# A nanobody against a phage tail protein

The target is a phage tail protein from a bacterial source, possibly just one domain of it. The site is a helical patch with neighboring loops. The structures and binding effects described here were computed and have not been tested experimentally.

Target sequence: MSTYFGQNTGSALAANGTECTIGQMTLVASKRCVGLPANGQLLSISSNTALFSLLGTTYGGNGTSTFALPDMRASTPNNMTWCICDSGIFPSAR

Starting nanobody: QVQLQESGGGLVQAGGSLRLSCAASGSISGIEFMGWYRQAPGKEREFVAGITRGRTAHYADSVKGRFTISRDNAKNTVYLQMNSLKPEDTAVYYCAVLVPVWNPALGRTSNARLYWGQGTQVTVSS

A model of the two together, with the target as the first chain:
């Protein structure tokens, strides 16, 4: 017996309970994110190595202990929220 | 379940070079990111360099141009060539590897986990 319903037990997931892909950006119609709101905040590299391996310091940070998320607030319509998946499926490199 | 073996540390005079190696073994489905962190006494552990499975490299600003990271995916081994070493590079260097973890709820690998080596000392004398 293999399939788990409620597959979001460990993190909040996208609609219908599927885990998100780390680094995936999703525009949601509420203020609640499955992952993190993309507000340009600094994150610890050591605590967020998966995101860091994908983003590097493209959006800021000091590159030794921190990196930044994109800041999407200026591009967010109608009280929606851009969210980034910080925990979930690691995207395949090839 | 993942074992990391670092080698190549030691004592070197300023301006010298060292090459660190770290081999990963155990039950490994794949390694998405391999890298090096360092920690000097009384300081926080900091990122030095890392390289993705697709060979995209990331470097801390303080080592860019002096250090080169590479990996051999067949051997699950990462290398750090450290040139033009400075006394400020003195630290314990830790290998770290990012491995996707099996998620039984999804029936596939998910949520990458960072595994750490035991560290190798690099000492740069002036």
């Amino acid at each position: 017996m293999s399939t788990y319903f409620g597959q979001n037990t460990g993190s909040a997931l996208a609609a219908n309970g599927t885990e998100c892909t780390i680094g995936q950006m999703t525009l949601v119609a509420s203020k609640r994110c499955v992952g993190l709101p993309a507000n340009g905040q600094l994150l610890s590299i050591s605590s967020n190595t998966a995101l860091f391996s994908l983003l590097g310091t493209t959006y800021g940070g000091n590159g030794t202990s921190t990196f930044a998320l994109p800041d999407m607030r200026a591009s967010t319509p109608n009280n929606m929220t851009w969210c980034i998946c910080d925990s979930g499926i690691f995207p395949s490199a090839r | 379940q993942v074992q990391l073996q670092e080698s190549g540390g030691g004592l070197v005079q300023a301006g010298g070079s060292l090459r660190l190696s770290c081999a990963a073994s155990g039950s490994i489905s794949g390694i998405e990111f391999m890298g090096w962190y360092r920690q000097a006494p009384g300081k926080e552990r900091e990122f030095v360099a890392g390289i993705t499975r697709g060979r995209t490299a990331h470097y801390a600003d303080s080592v860019k141009g002096r250090f080169t990271i590479s990996r051999d995916n067949a051997k699950n081994t990462v290398y750090l060539q450290m040139n033009s070493l400075k006394p400020e590079d003195t630290a314990v260097y830790y290998c770290a590897v990012l491995v996707p973890v099996w998620n039984p709820a999804l029936g596939r690998t998910s949520n990458a986990r960072l595994y750490w080596g035991q560290g190798t000392q690099v000492t740069v004398s002036s």

Numbering runs sequentially along each chain, without an antibody scheme. Initially, the binder's Phe33, Tyr37, Phe47 and His58 met the target's helical stretch from Ile45 to Ser53. Its Leu98 bridged target Thr49, Ala50 and Phe90, while its long CDR3 loop reached target Glu19 and Gly88. Each mutant was built on, and compared with, the best design so far, called the working design.

## The binder loops around target Phe90

Glu32→Ile + Phe33→Pro + Leu106→Ile reduced predicted binding. The original side chains had touched target Phe90, the helical patch and Glu19, respectively, but the mutant could not be placed reliably. Proline removes an aromatic surface and constrains the CDR1 backbone, a plausible cost that was not isolated.

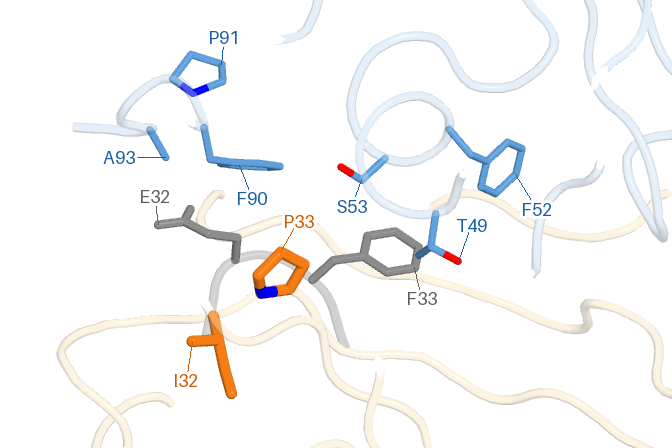
Phe33→Pro and Glu32→Ile overlaid on the earlier pose near target Phe52, Ser53 and Phe90, with old side chains gray, new ones orange and target residues blue. Only one of the repeated predictions is pictured each time, with dashes for its possible hydrogen bonds; the discussion ignores those that don't recur across predictions.

With Asn111→Gly + Ala112→Val in CDR3, predicted binding improved, and this became the working design. Glycine gave up asparagine's hydrogen bond to target Ser87, but kept the backbone bond to Gly88 and added one to Glu19. Valine rested against target Phe90, which alanine had only grazed, so better hydrophobic packing may have contributed.

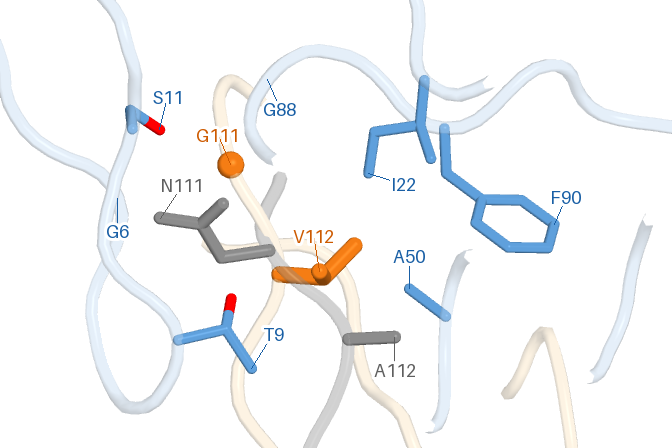
Asn111→Gly and Ala112→Val near target Ile22, Gly88 and Phe90.

Val101→Thr left predicted binding essentially unchanged and was not kept. Neither side chain at this CDR3 position held a steady target contact, which probably explains the indifference.

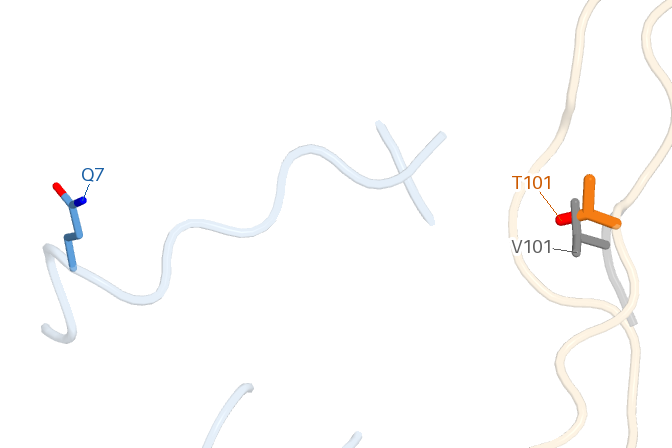
Val101→Thr near target Gln7.

Arg55→Gly + Ser110→Val also made little difference to predicted binding and was set aside. Binder position 55, in CDR2, made no lasting contact either way. Valine replaced serine's hydrogen bond to target Glu19 with simple packing, suggesting that bond was dispensable.

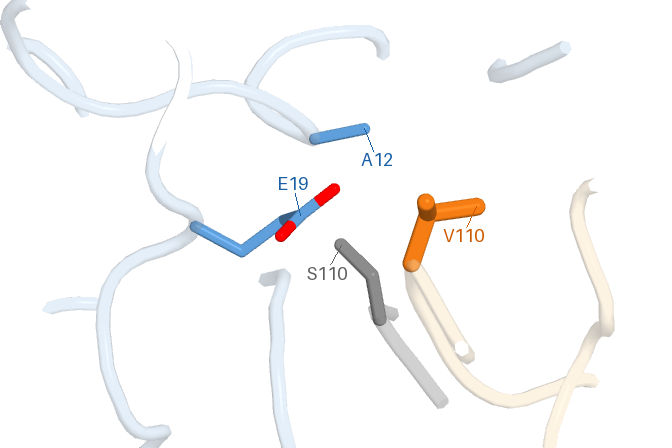
Ser110→Val beside target Ala12 and Glu19.

## The helical patch and its rim

Leu114→Asp improved predicted binding and was carried forward. At this late CDR3 position, leucine had leaned on target Thr49; aspartate kept that contact and added a hydrogen bond, while binder Tyr37 lost its own bond to Thr49. A carboxylate is a good partner for threonine's hydroxyl, which may explain the gain.

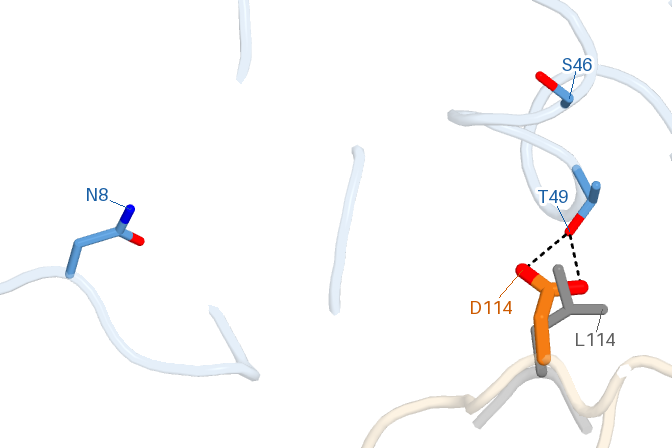
Leu114→Asp near target Ser46 and Thr49.

Gly54→Lys + Leu98→Gln sharply reduced predicted binding, leaving no dependable pose. Binder Gly54 had only brushed target Ala93, whereas Leu98 had nestled against Ala50 and Phe90. A polar amide probably suits that greasy spot poorly, though the lysine could also have mattered.

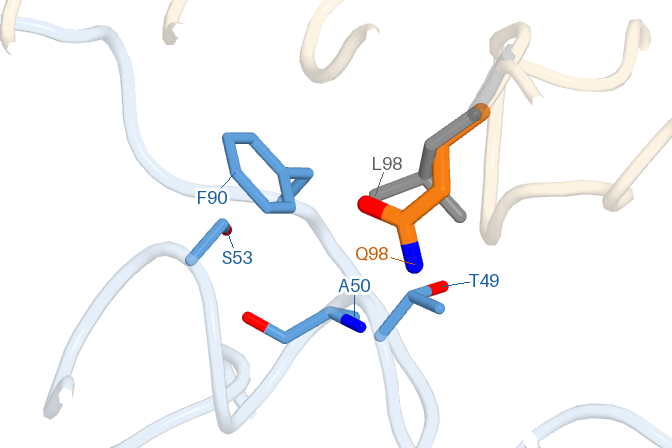
Leu98→Gln overlaid on the earlier pose near target Thr49, Ala50 and Phe90.

Predicted binding fell with Thr109→Gln. Threonine at this CDR3 position had no stable partner, and glutamine only skimmed target Ile89. Binder His58 lost its hydrogen bond to the target's Ser53 backbone, a distant change with no obvious local cause.

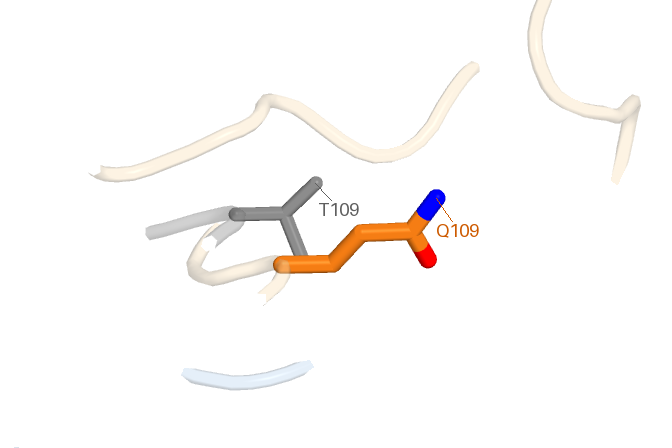
Thr109→Gln, with no target residue close enough to draw.

For Ser110→Gly + Asp114→Gly, predicted binding was greatly reduced, and the model found no convincing placement. The mutations removed the side chains that had hydrogen-bonded to target Glu19 and Thr49. The glycines may also have made CDR3 too flexible.

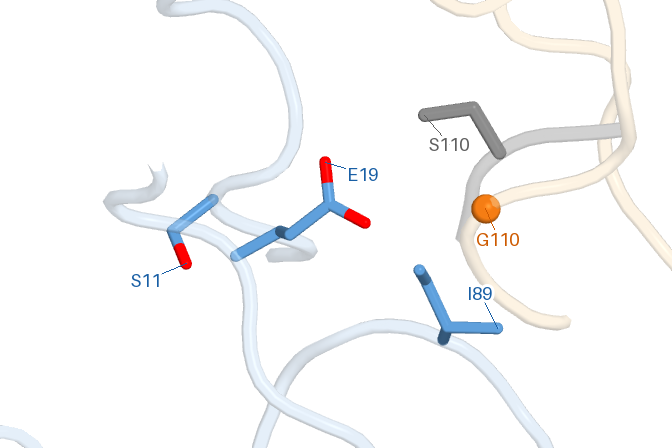
Ser110→Gly near target Ser11, Glu19 and Ile89.

Glu32→Met + Ser110→Leu caused a large drop in predicted binding. Methionine still touched target Phe90, but leucine met Leu13 instead of Glu19. The binder shifted, and its His58 lost hold of target Phe52 and Ser53, so the new hydrophobic contact apparently did not compensate.

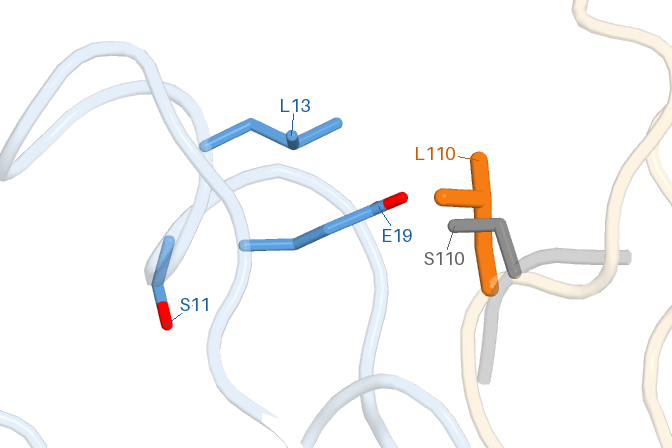
Ser110→Leu near target Leu13 and Glu19.

Thr52→Asp + Leu98→Val + Arg108→Asn reduced predicted binding severely and gave no trustworthy pose. Binder Thr52 had scarcely reached target Ser53, but Arg108 had formed a salt bridge with Glu19, and Leu98 had contacted Ala50 and Phe90. Losing the charge pair or shortening the leucine could each have hurt.

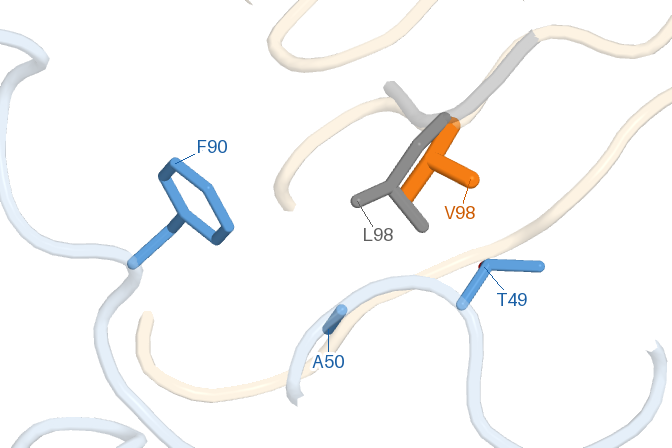
Leu98→Val overlaid on the earlier pose near target Ala50 and Phe90.

With His58→Arg + Thr109→Gln + Ser110→Val, predicted binding improved, making this the working design. In CDR2, arginine preserved histidine's contacts with target Phe52 and the Ser53 backbone, and also reached Gly56. The binder's Gln109 now lay against target Ile89 and Phe90, hydrogen-bonding to the latter's backbone.

The pose shifted, engaging the target's N-terminal strand. Binder Val110 bonded through its backbone to target Tyr4, binder Val112 paired backbones with Phe5, and binder Leu98 and Val101 touched Phe5 and Tyr4, respectively. Gln109 had hurt alone and Val110 had appeared in a neutral mutant, so the benefit seems to depend on context and cannot be assigned to one mutation.

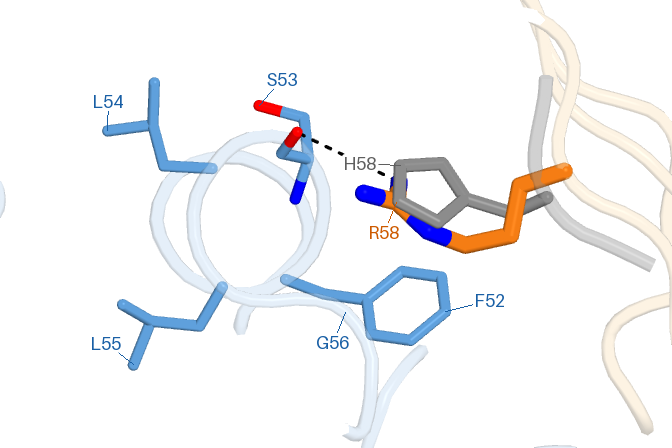
His58→Arg beside target Phe52, Ser53 and Gly56.

## Between target Phe5 and Phe90

Glu32→Asp + Leu98→Val lowered predicted binding markedly. Aspartate still touched target Phe90, but valine kept only Thr49 and Ala50, losing Phe5 and Phe90. Binder Gln109 also let go of Phe90. Valine was probably too short to span this hydrophobic cluster.

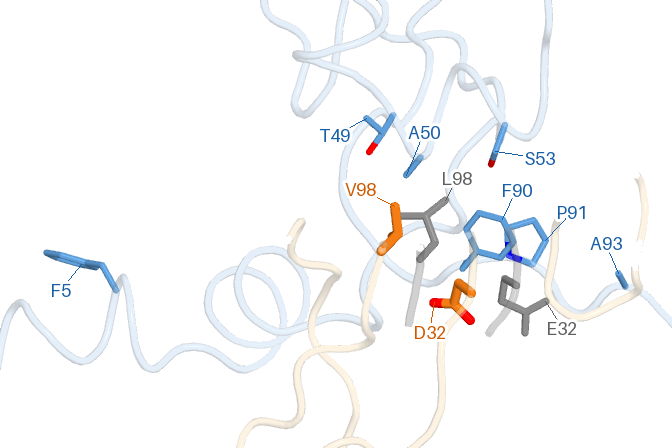
Leu98→Val and Glu32→Asp near target Phe5, Ala50 and Phe90.

Arg53→Tyr + Leu98→Ala + Arg113→Gly left predicted binding much reduced. Tyrosine lost arginine's faint contact with target Ala93 and Arg94, alanine only grazed Thr49 and Ala50, and glycine gave up Ser2 and Tyr4. The pose moved, consistent with losing support at both the hydrophobic center and the strand.

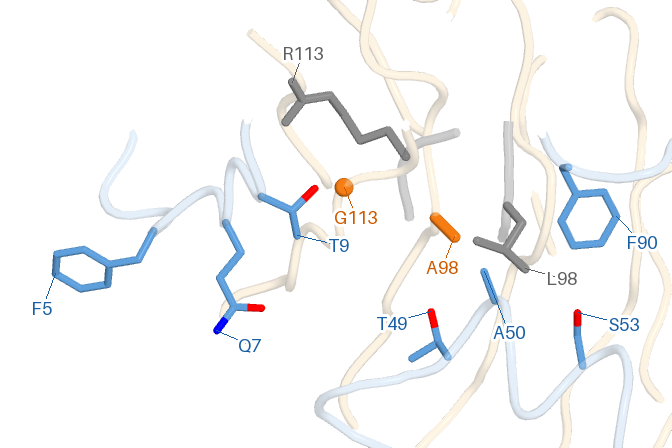
Leu98→Ala and Arg113→Gly near target Phe5, Thr49, Ala50 and Phe90.

Predicted binding dropped steeply with Arg58→Phe + Leu98→Val + Val112→Tyr. Phenylalanine could not reproduce arginine's hydrogen bond to the target's Ser53 backbone, and binder Val98 missed Phe5. In a shifted pose, tyrosine left target Phe5 and Phe90 for a patch including Ile22 and Ala50, suggesting it was too bulky for valine's place.

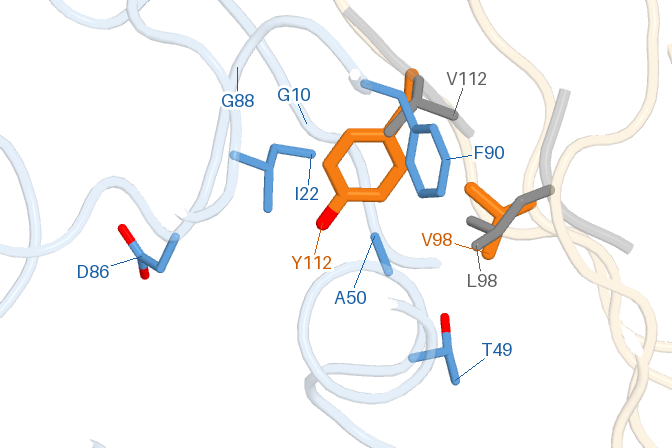
Val112→Tyr and Leu98→Val near target Ile22, Ala50 and Phe90.

Glu32→Leu + Arg53→Trp + Val112→Tyr likewise reduced predicted binding substantially. Leucine retained target Phe90, and tryptophan found no steady partner. Tyrosine again settled by target Ile22 and Ala50 as the pose shifted and contacts with Tyr4 and Phe5 disappeared, strengthening the suspicion about its size.

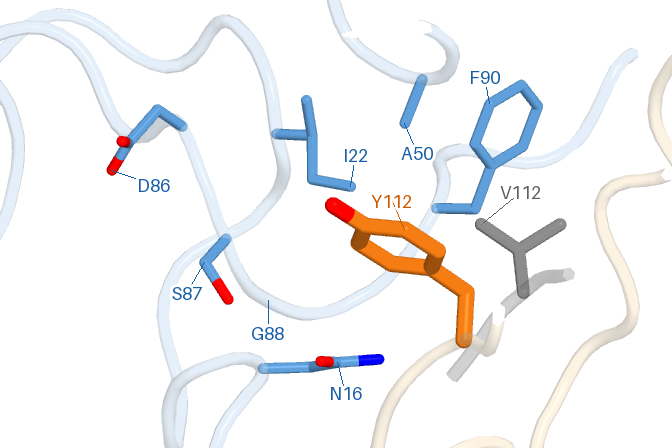
Val112→Tyr near target Ile22, Ala50 and Phe90.

Val112→Ala alone produced a large reduction in predicted binding. Alanine lost the packing against target Phe5 and Phe90, and its backbone paired with Gly88 instead of Phe5. Binder Leu98, Val101 and Val110 also released the strand, so valine's branched side chain appears to secure the wider arrangement.

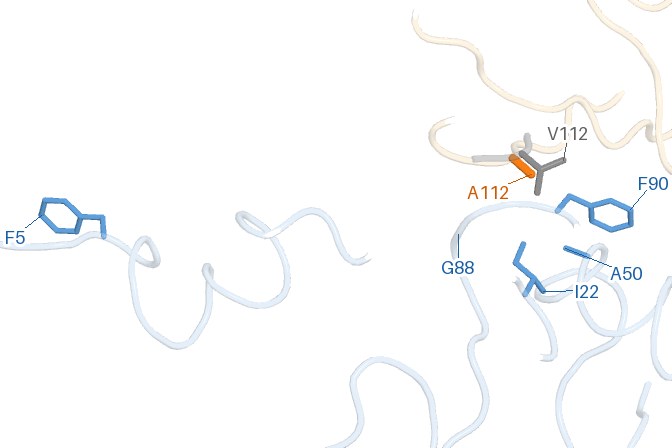
Val112→Ala near target Phe5, Gly88 and Phe90.

## CDR3 along the target's N-terminal strand

After Val110→Phe + Asp114→Tyr, predicted binding was far weaker. Aspartate had hydrogen-bonded to target Thr49 and the Thr3 backbone. In a displaced pose, tyrosine paired backbones with target Gly10, and phenylalanine with Ala14, abandoning valine's bond to Tyr4. The aromatic rings may have been incompatible with the earlier strand alignment.

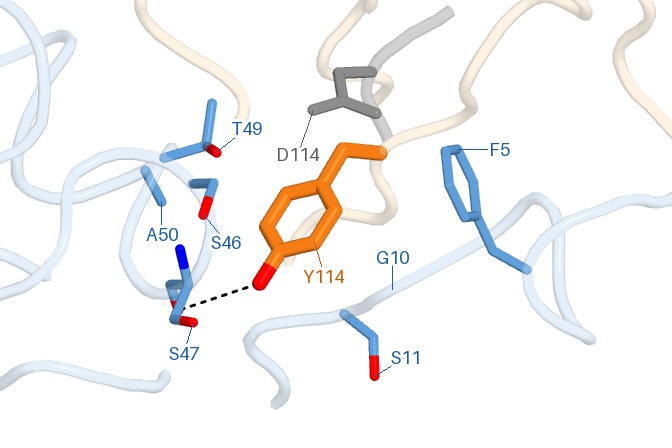
Asp114→Tyr near target Phe5, Gly10 and Thr49.

Gly54→Tyr + Val110→Arg reduced predicted binding. Tyrosine gained a contact with target Ala93, but arginine made only glancing contact with Leu13 and Glu19, forming no salt bridge. The backbone bonds to target Tyr4 and Phe5 were lost, which probably outweighed the addition.

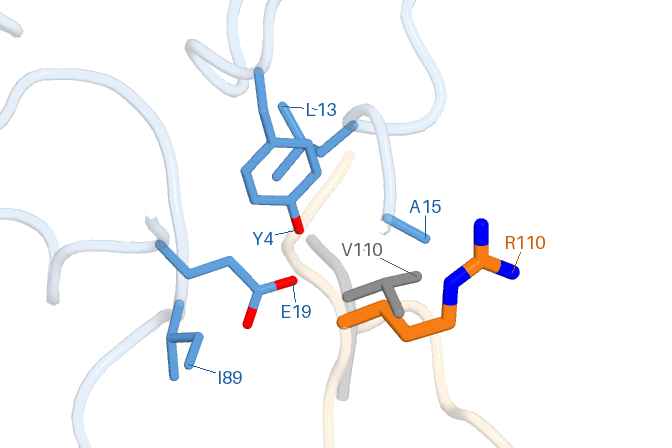
Val110→Arg near target Tyr4, Leu13 and Glu19.

## The whole interface

The best design carried His58→Arg + Thr109→Gln + Ser110→Val + Asn111→Gly + Ala112→Val + Leu114→Asp. Its predicted binding was greatly improved over the start, although its modeled interface was only moderately confident.

Final nanobody: QVQLQESGGGLVQAGGSLRLSCAASGSISGIEFMGWYRQAPGKEREFVAGITRGRTARYADSVKGRFTISRDNAKNTVYLQMNSLKPEDTAVYYCAVLVPVWNPALGRQVGVRDYWGQGTQVTVSS

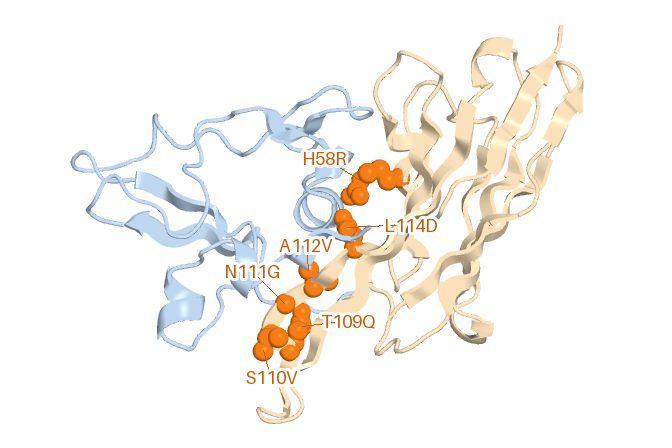
The final complex, with the target pale blue, the binder pale orange and side chains that differ from the start as orange spheres.

The predictions favor a binder that joins the target's helical patch, Phe90 and N-terminal strand through medium-sized hydrophobic side chains. Valine at binder position 112 has the clearest support, with alanine apparently too small and tyrosine too large. Leucine at 98 also seems important: every replacement fared poorly, though none was tried alone.

Around this center, the models prefer aspartate at binder position 114 to hydrogen-bond with target Thr49, and a hydrogen-bond donor such as arginine at 58 for the Ser53 backbone. Binder Gln109 and Val110 were favored in combination with Arg58. Binder Phe47, never varied, supplies an aromatic contact with target Ile45, Phe52 and Thr64.

The predictions argue against shortening Leu98 or making it polar, placing large side chains at binder positions 110 or 112, and trading the backbone bonds along target Thr3 to Phe5 for contacts at the rim.